# Substitutions in a minibinder against the LexA repressor

LexA is the bacterial repressor that controls the SOS response to DNA damage.

Target sequence: MPLTKRQREILTYLGSYSENHGYAPSFEEIADQFQYNSLATVHEHLSNLERKGYIKRGYNESRAIEILPSEAFQRSVELPLLGTVAAGLPIEQMASGESLCVPDSFLRKSGNHYVLKVRGNSMVDAHIGDGDFVIVNERRSADNGEMVIAMMQGSAATVKKFYRERDGRIRLQPANETMEPIYVHENDISIQGVVVGVLRRY

Starting minibinder, 79 residues: GPVTQYIELRRFDADEADAIAALANLSRTMVRNALEAGSPITQVVVRLINEKKDGSRTVVEAIATHDGDDITVTVRRLN

Predicted starting complex, target first:
Amino acid sequence: MPLTKRQREILTYLGSYSENHGYAPSFEEIADQFQYNSLATVHEHLSNLERKGYIKRGYNESRAIEILPSEAFQRSVELPLLGTVAAGLPIEQMASGESLCVPDSFLRKSGNHYVLKVRGNSMVDAHIGDGDFVIVNERRSADNGEMVIAMMQGSAATVKKFYRERDGRIRLQPANETMEPIYVHENDISIQGVVVGVLRRY
Amino acid sequence: GPVTQYIELRRFDADEADAIAALANLSRTMVRNALEAGSPITQVVVRLINEKKDGSRTVVEAIATHDGDDITVTVRRLN
């Protein structure tokens, strides 16, 4: 069932609040956020959201609001598992047919996305270990501070934070600040993509 | 007791609060797939770590459980 503009705003607030706090806002907080003079108005909006199937309320608890999944507001996507990556080795592409389900909110608004399985512990400086999956936005460039998969010396993979220095060199910074960065000329590296997330099963 | 699959997701440079609904949907989908496949898994826990640009982190957890028929999902913040 469709939402009014105000009801969509309230639902967004409920979601944001719960993500940031781990519990739902009180009715008083909702009233304050939307400048309602009466909690009866809050009750009416929450009742409409519940009737329309967007939330479920618990009884006898001031913060017992559960946001129900909806295809209109909640999507997962299947990303192809295209191969494996280990630092210092070429990316091995494999026609496995496997895919990984990830939330749509992980994806950048543009560009293709794919998944690589990490082999070995050579990326542990970024807290990425053997068997982890890196979610990659396919790109040939990166902004400062983004974590990239880059190929060096024609074939060696690395996963580091990317920075362009004032002198024109590229600094590849390990996440572990005690490790020495690698400085390369722009022509000696090829950006394969930006790592937007990591998935670990345990 | 439940047979639980644990999933940890790290999202870099997160700036959106809409992840709760997506996390709930993912956990529900995974436990439904396990139920339909006859898997012994009855519960899926998905933990999302949002790593913000300022270095701070928020951790949100969705738990989806089935009893053979119904699926329930709860979401909570851990920090």

The site centred on LexA's C-terminal strand, Val195 to Tyr202, which paired with the binder's first strand. Beside it lay a nonpolar patch around target Pro103 and Phe106, and a largely polar stretch from Pro69 to Ser76 that faced the binder's first helix. All structures and changes in binding described here were predicted by computation, and none was measured.

## Q5I + A17H

For Q5I + A17H, predicted binding to the target was lower, and the starting design was kept. Binder Gln5 had only grazed target Arg201 and Tyr202, while Ala17, in a loop, had brushed target Gly15, Ser16 and Glu19. The mutant could not be placed reliably on LexA, so its contacts offered no explanation.

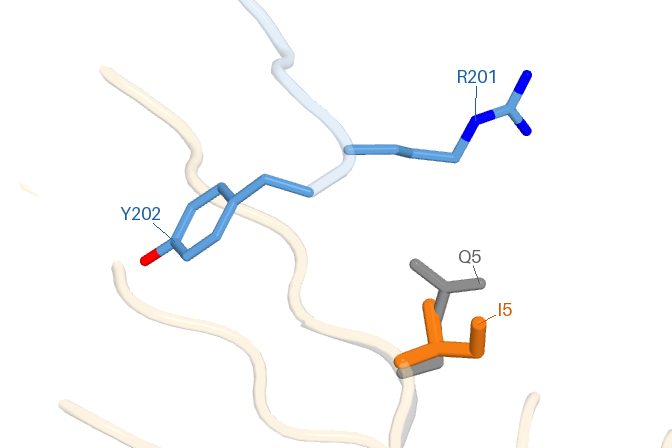
Q5I laid onto the earlier pose near target Arg201 and Tyr202, with the old side chain gray, the new one orange and target residues blue. Only one of the repeated predictions is pictured each time, with dashes for its possible hydrogen bonds; the text goes by what most predictions agree on, which may be fewer bonds.

## I20H + A24R

I20H + A24R in the binder was expected to raise affinity for the target, and both helix substitutions were carried forward. Binder Ile20 had rested against target Ser18 and Glu19, and Ala24 had skimmed target Pro69. Neither replacement held a consistent contact, although binder Arg11 gained a hydrogen bond to the backbone of target Ser105. The contacts left the improvement largely unexplained.

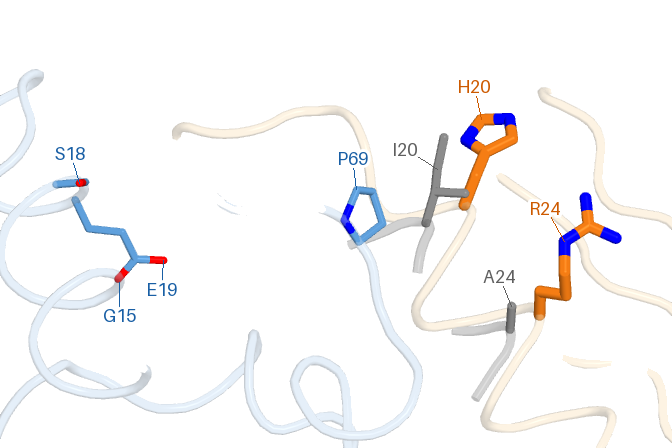
I20H + A24R with target Gly15, Ser18, Glu19 and Pro69.

## R11Q + L48Y

Bearing R11Q + L48Y, the binder was predicted to bind far more strongly, and it became the best design so far. Both strand positions lay against target Phe106 before and after. Binder Gln11 hydrogen-bonded to the backbone of target Val196, whereas arginine had reached that of Ser105. A smaller, neutral residue may have suited this nonpolar patch, but the mutant did not separate the two effects.

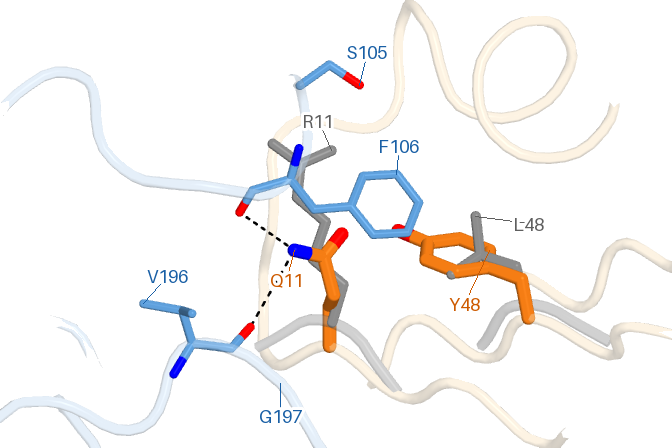
R11Q + L48Y with target Ser105, Phe106, Val196 and Gly197.

## Y6F + A22L

Once Y6F + A22L was introduced, the modelled interaction weakened greatly, and the pair was dropped. Binder Phe6 preserved tyrosine's backbone pairing and packing with target Tyr202. In the helix, Leu22 met target Pro103 as alanine had, but neighbouring Ala21 lost contact with target Gln74. The bulkier leucine may have displaced the helix, though the missing hydroxyl could also have mattered.

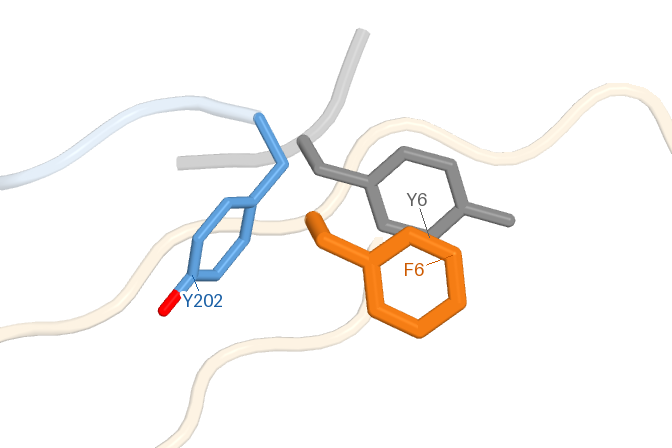
Y6F beside target Tyr202.

## Q5L + Q11Y

Q5L + Q11Y was predicted to leave the binder binding much less tightly, and was not retained. Binder Leu5 lacked glutamine's hydrogen bond to the backbone of target Tyr202. Binder Tyr11 kept contact with target Phe106 and reached Ile135 and Gly197, but lost the bond to Val196. The whole binder shifted, perhaps to accommodate the ring, although either substitution could have been responsible.

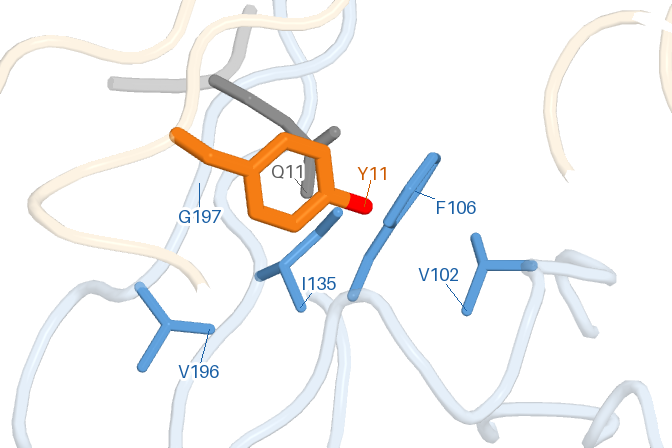
Q11Y among target Val102, Phe106, Ile135, Val196 and Gly197.

## I7L + R10F

For I7L + R10F, computed binding was far lower, and neither substitution was kept. Binder Leu7 touched target Leu199 and Arg201 just as isoleucine had. Binder Phe10 maintained backbone pairing with target Val198 but lost arginine's hydrogen bonds to the backbone of Ala126 and His127. A phenyl ring cannot donate such bonds, making R10F the likelier cause.

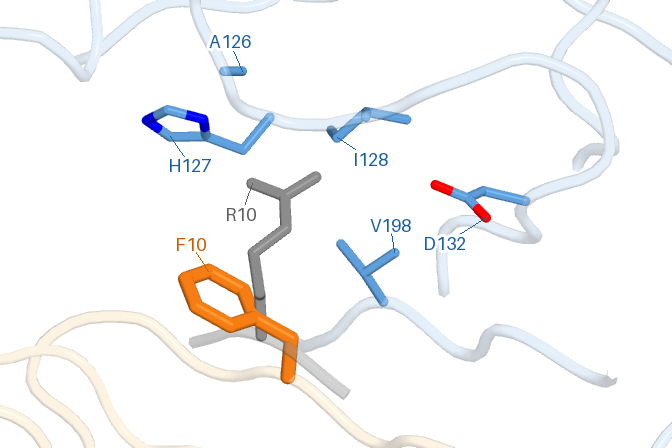
R10F with target Ala126, His127, Ile128, Asp132 and Val198.

## L26Y

L26Y in the binder was expected to raise affinity, and this mutant became the best design so far. Leucine had projected from the helix onto target Cys101, Val102 and Pro103. Tyrosine covered the same residues and added a hydrogen bond to the backbone of Cys101, against which binder Met30 now also settled. Combining a broad nonpolar face with a hydrogen-bond donor plausibly explained the gain.

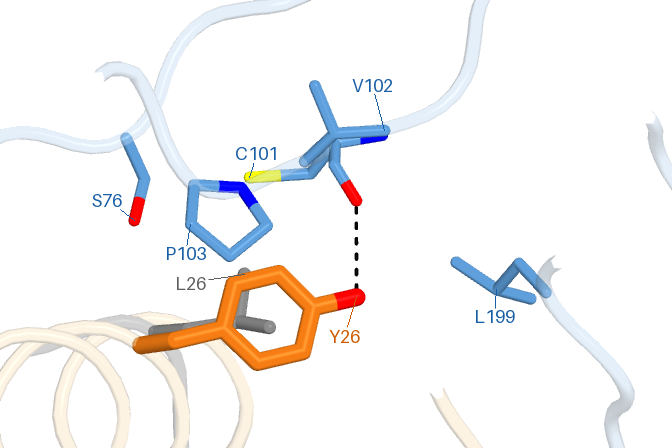
L26Y with target Cys101, Val102 and Pro103.

## Y6R

Bearing the Y6R substitution, the binder bound with about the same predicted strength, so tyrosine stayed. Arginine preserved both the backbone pairing and the packing with target Tyr202. This tolerance suggested that the hydroxyl was dispensable, pointing toward A22L as the cause of the earlier loss.

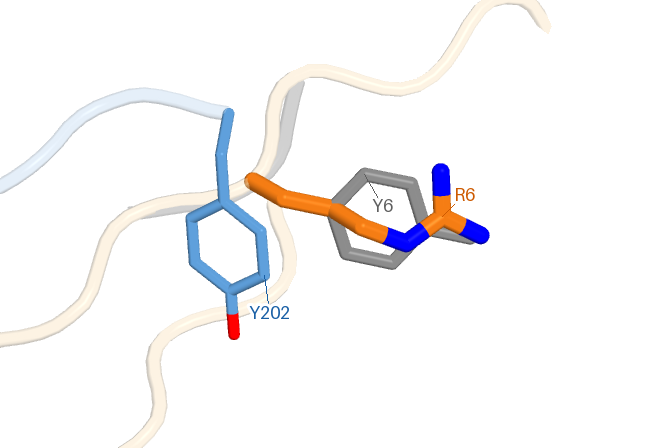
Y6R beside target Tyr202.

## D18E + Y26W

Once D18E + Y26W was introduced, the modelled interaction persisted at similar strength, and the pair was not adopted. Binder loop residue 18 exchanged contact with target Pro69 for a hydrogen bond to Gln74 and packing against Ser105. Binder Trp26 kept the bond to the target's Cys101 backbone and extended to Phe106 and Leu199. Another aromatic donor thus seemed able to replace tyrosine.

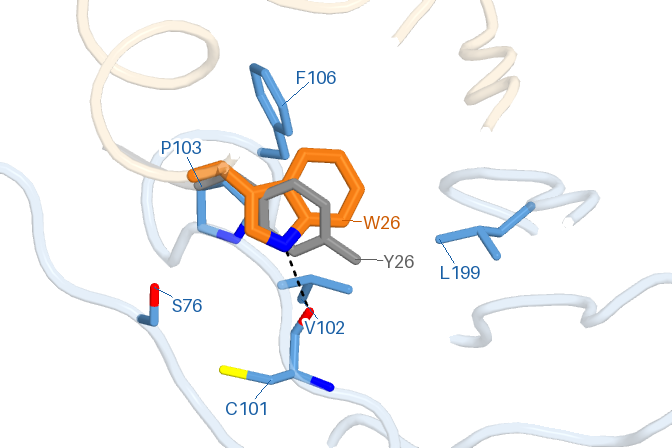
Y26W with target Cys101, Val102, Pro103, Phe106 and Leu199.

## Q11L + A21I

Q11L + A21I was predicted to leave the binder binding about as tightly, and was set aside. Binder Leu11 lay against target Phe106 as glutamine had, suggesting that the amide was unnecessary. In the helix, Ala21 had nestled against target Ser70, Glu71 and Gln74, whereas isoleucine only brushed the last two. New contacts from binder Phe12 to target Val195 and Val196 may have compensated.

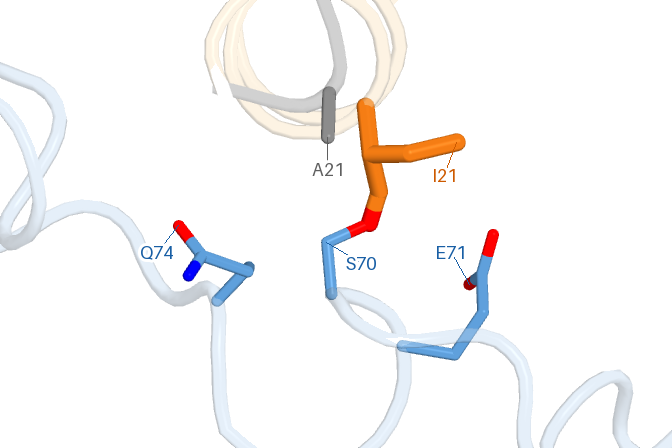
A21I with target Ser70, Glu71 and Gln74.

## Y26N

For Y26N, predicted binding was lower, and tyrosine was retained. Asparagine still touched target Val102 and Pro103 and formed a hydrogen bond to Ser76, but lost both the bond and the packing at Cys101. A short polar side chain apparently could not replace the ring's reach and surface.

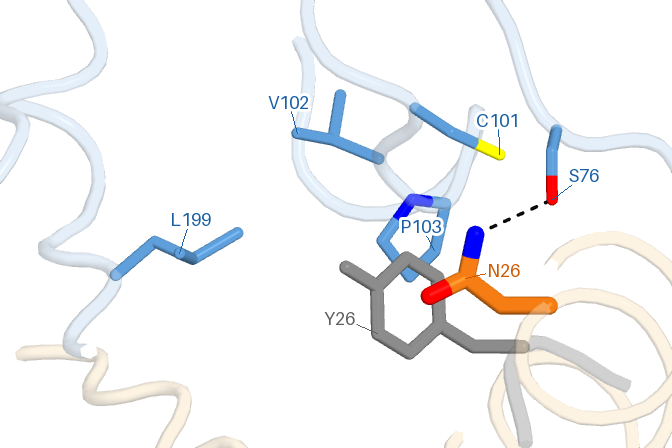
Y26N with target Ser76, Cys101, Val102 and Pro103.

## D18G

D18G in the binder was expected to leave affinity essentially intact, and was not carried forward. Aspartate had leaned on target Pro69, while glycine made only glancing contact with Pro69 and Gln74. This loop side chain appeared to contribute little.

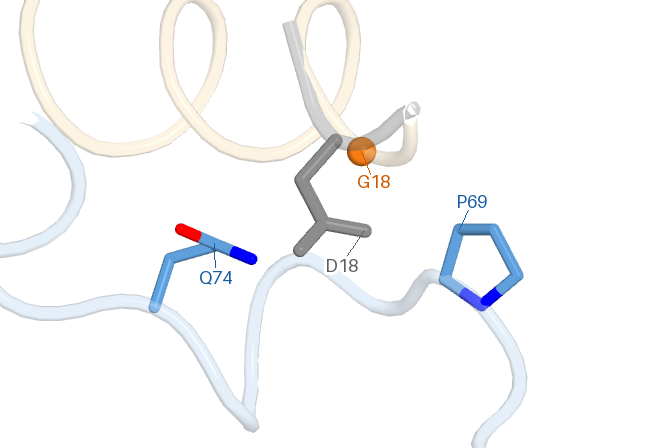
D18G near target Pro69 and Gln74.

## M30Q + V75I

Bearing M30Q + V75I, the binder bound with little change in computed strength, and the best design so far stood. Binder Gln30 loosened methionine's contact with target Cys101, apparently at little cost. Position 75, on the binder's fourth strand, had no lasting target contact with either side chain.

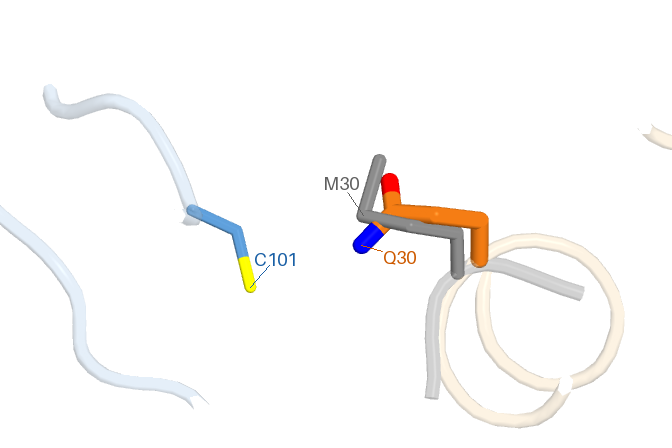
M30Q beside target Cys101.

## S27A + Y48L

Once S27A + Y48L was introduced, the predicted interaction remained much as before, and neither substitution was kept. Binder residue 27 made no regular target contact in either form, and Leu48 met target Phe106 as tyrosine had. Since restoring leucine was tolerated, R11Q seemed the likelier source of the earlier large gain.

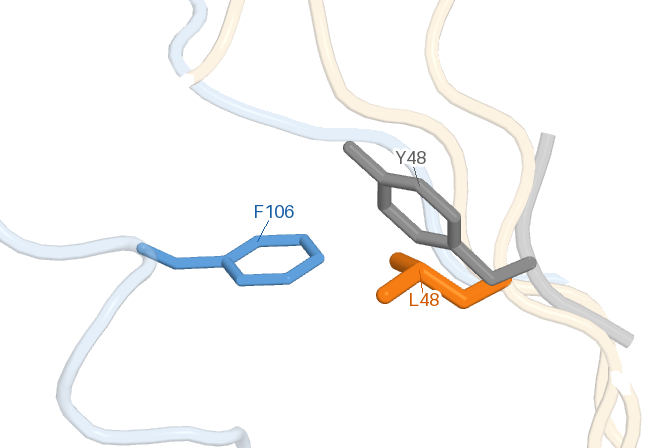
Y48L beside target Phe106.

## N25G + M30Q

N25G + M30Q was predicted to leave the binder binding roughly as tightly, and was not adopted. Binder Gly25 gave up asparagine's hydrogen bonds to target Ser76 and the Gln74 backbone, while Gln30, like methionine, rested on target Cys101. New salt bridges, from binder Asp18 to target Arg75 and binder Arg24 to target Glu19, may have offset the loss.

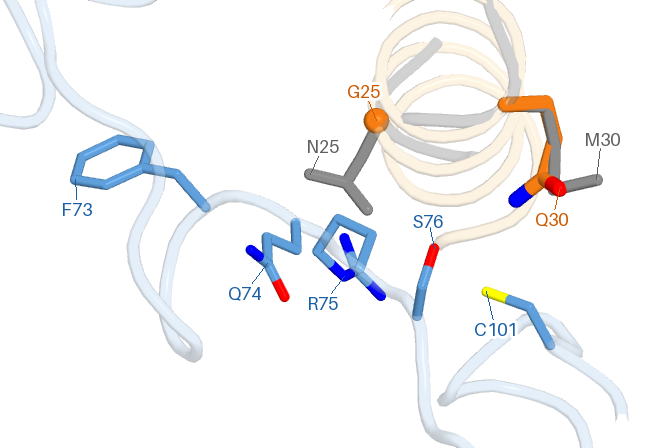
N25G + M30Q, with the old binder laid onto the new pose, near target Gln74, Arg75, Ser76 and Cys101.

## What the predictions favor

The best design overall carried R11Q + I20H + A24R + L26Y + L48Y. It had a confidently modelled interface and was predicted to bind far better than the start.

Final sequence: GPVTQYIELRQFDADEADAHAALRNYSRTMVRNALEAGSPITQVVVRYINEKKDGSRTVVEAIATHDGDDITVTVRRLN

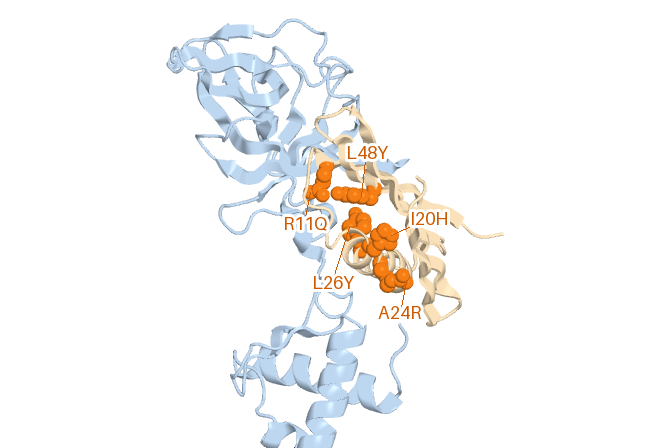
The final complex, with LexA pale blue, the binder pale orange and side chains that differ from the start as orange spheres.

The predictions favor a binder strand that pairs through positions 6, 8 and 10 with target Tyr202, Arg200 and Val198. Nonpolar binder residues 7, 9 and 12 cover the adjoining target surface, including Leu199, Phe106 and Met147. The clearest side-chain preference is at binder position 26, for an aromatic donor that reaches the backbone of target Cys101. Paired substitutions also suggest arginine at position 10, bonding to the target's Ala126 and His127 backbone, and a medium-sized neutral residue at 11 against target Phe106. Binder His20 and Arg24 were favored together, for unclear reasons.

Binder positions 18, 25, 30 and 48 appeared tolerant of the changes tried. The predictions disfavor asparagine at 26 and, less certainly because each came with a second substitution, phenylalanine at 10, tyrosine at 11, leucine at 22 and aliphatic replacements for Gln5.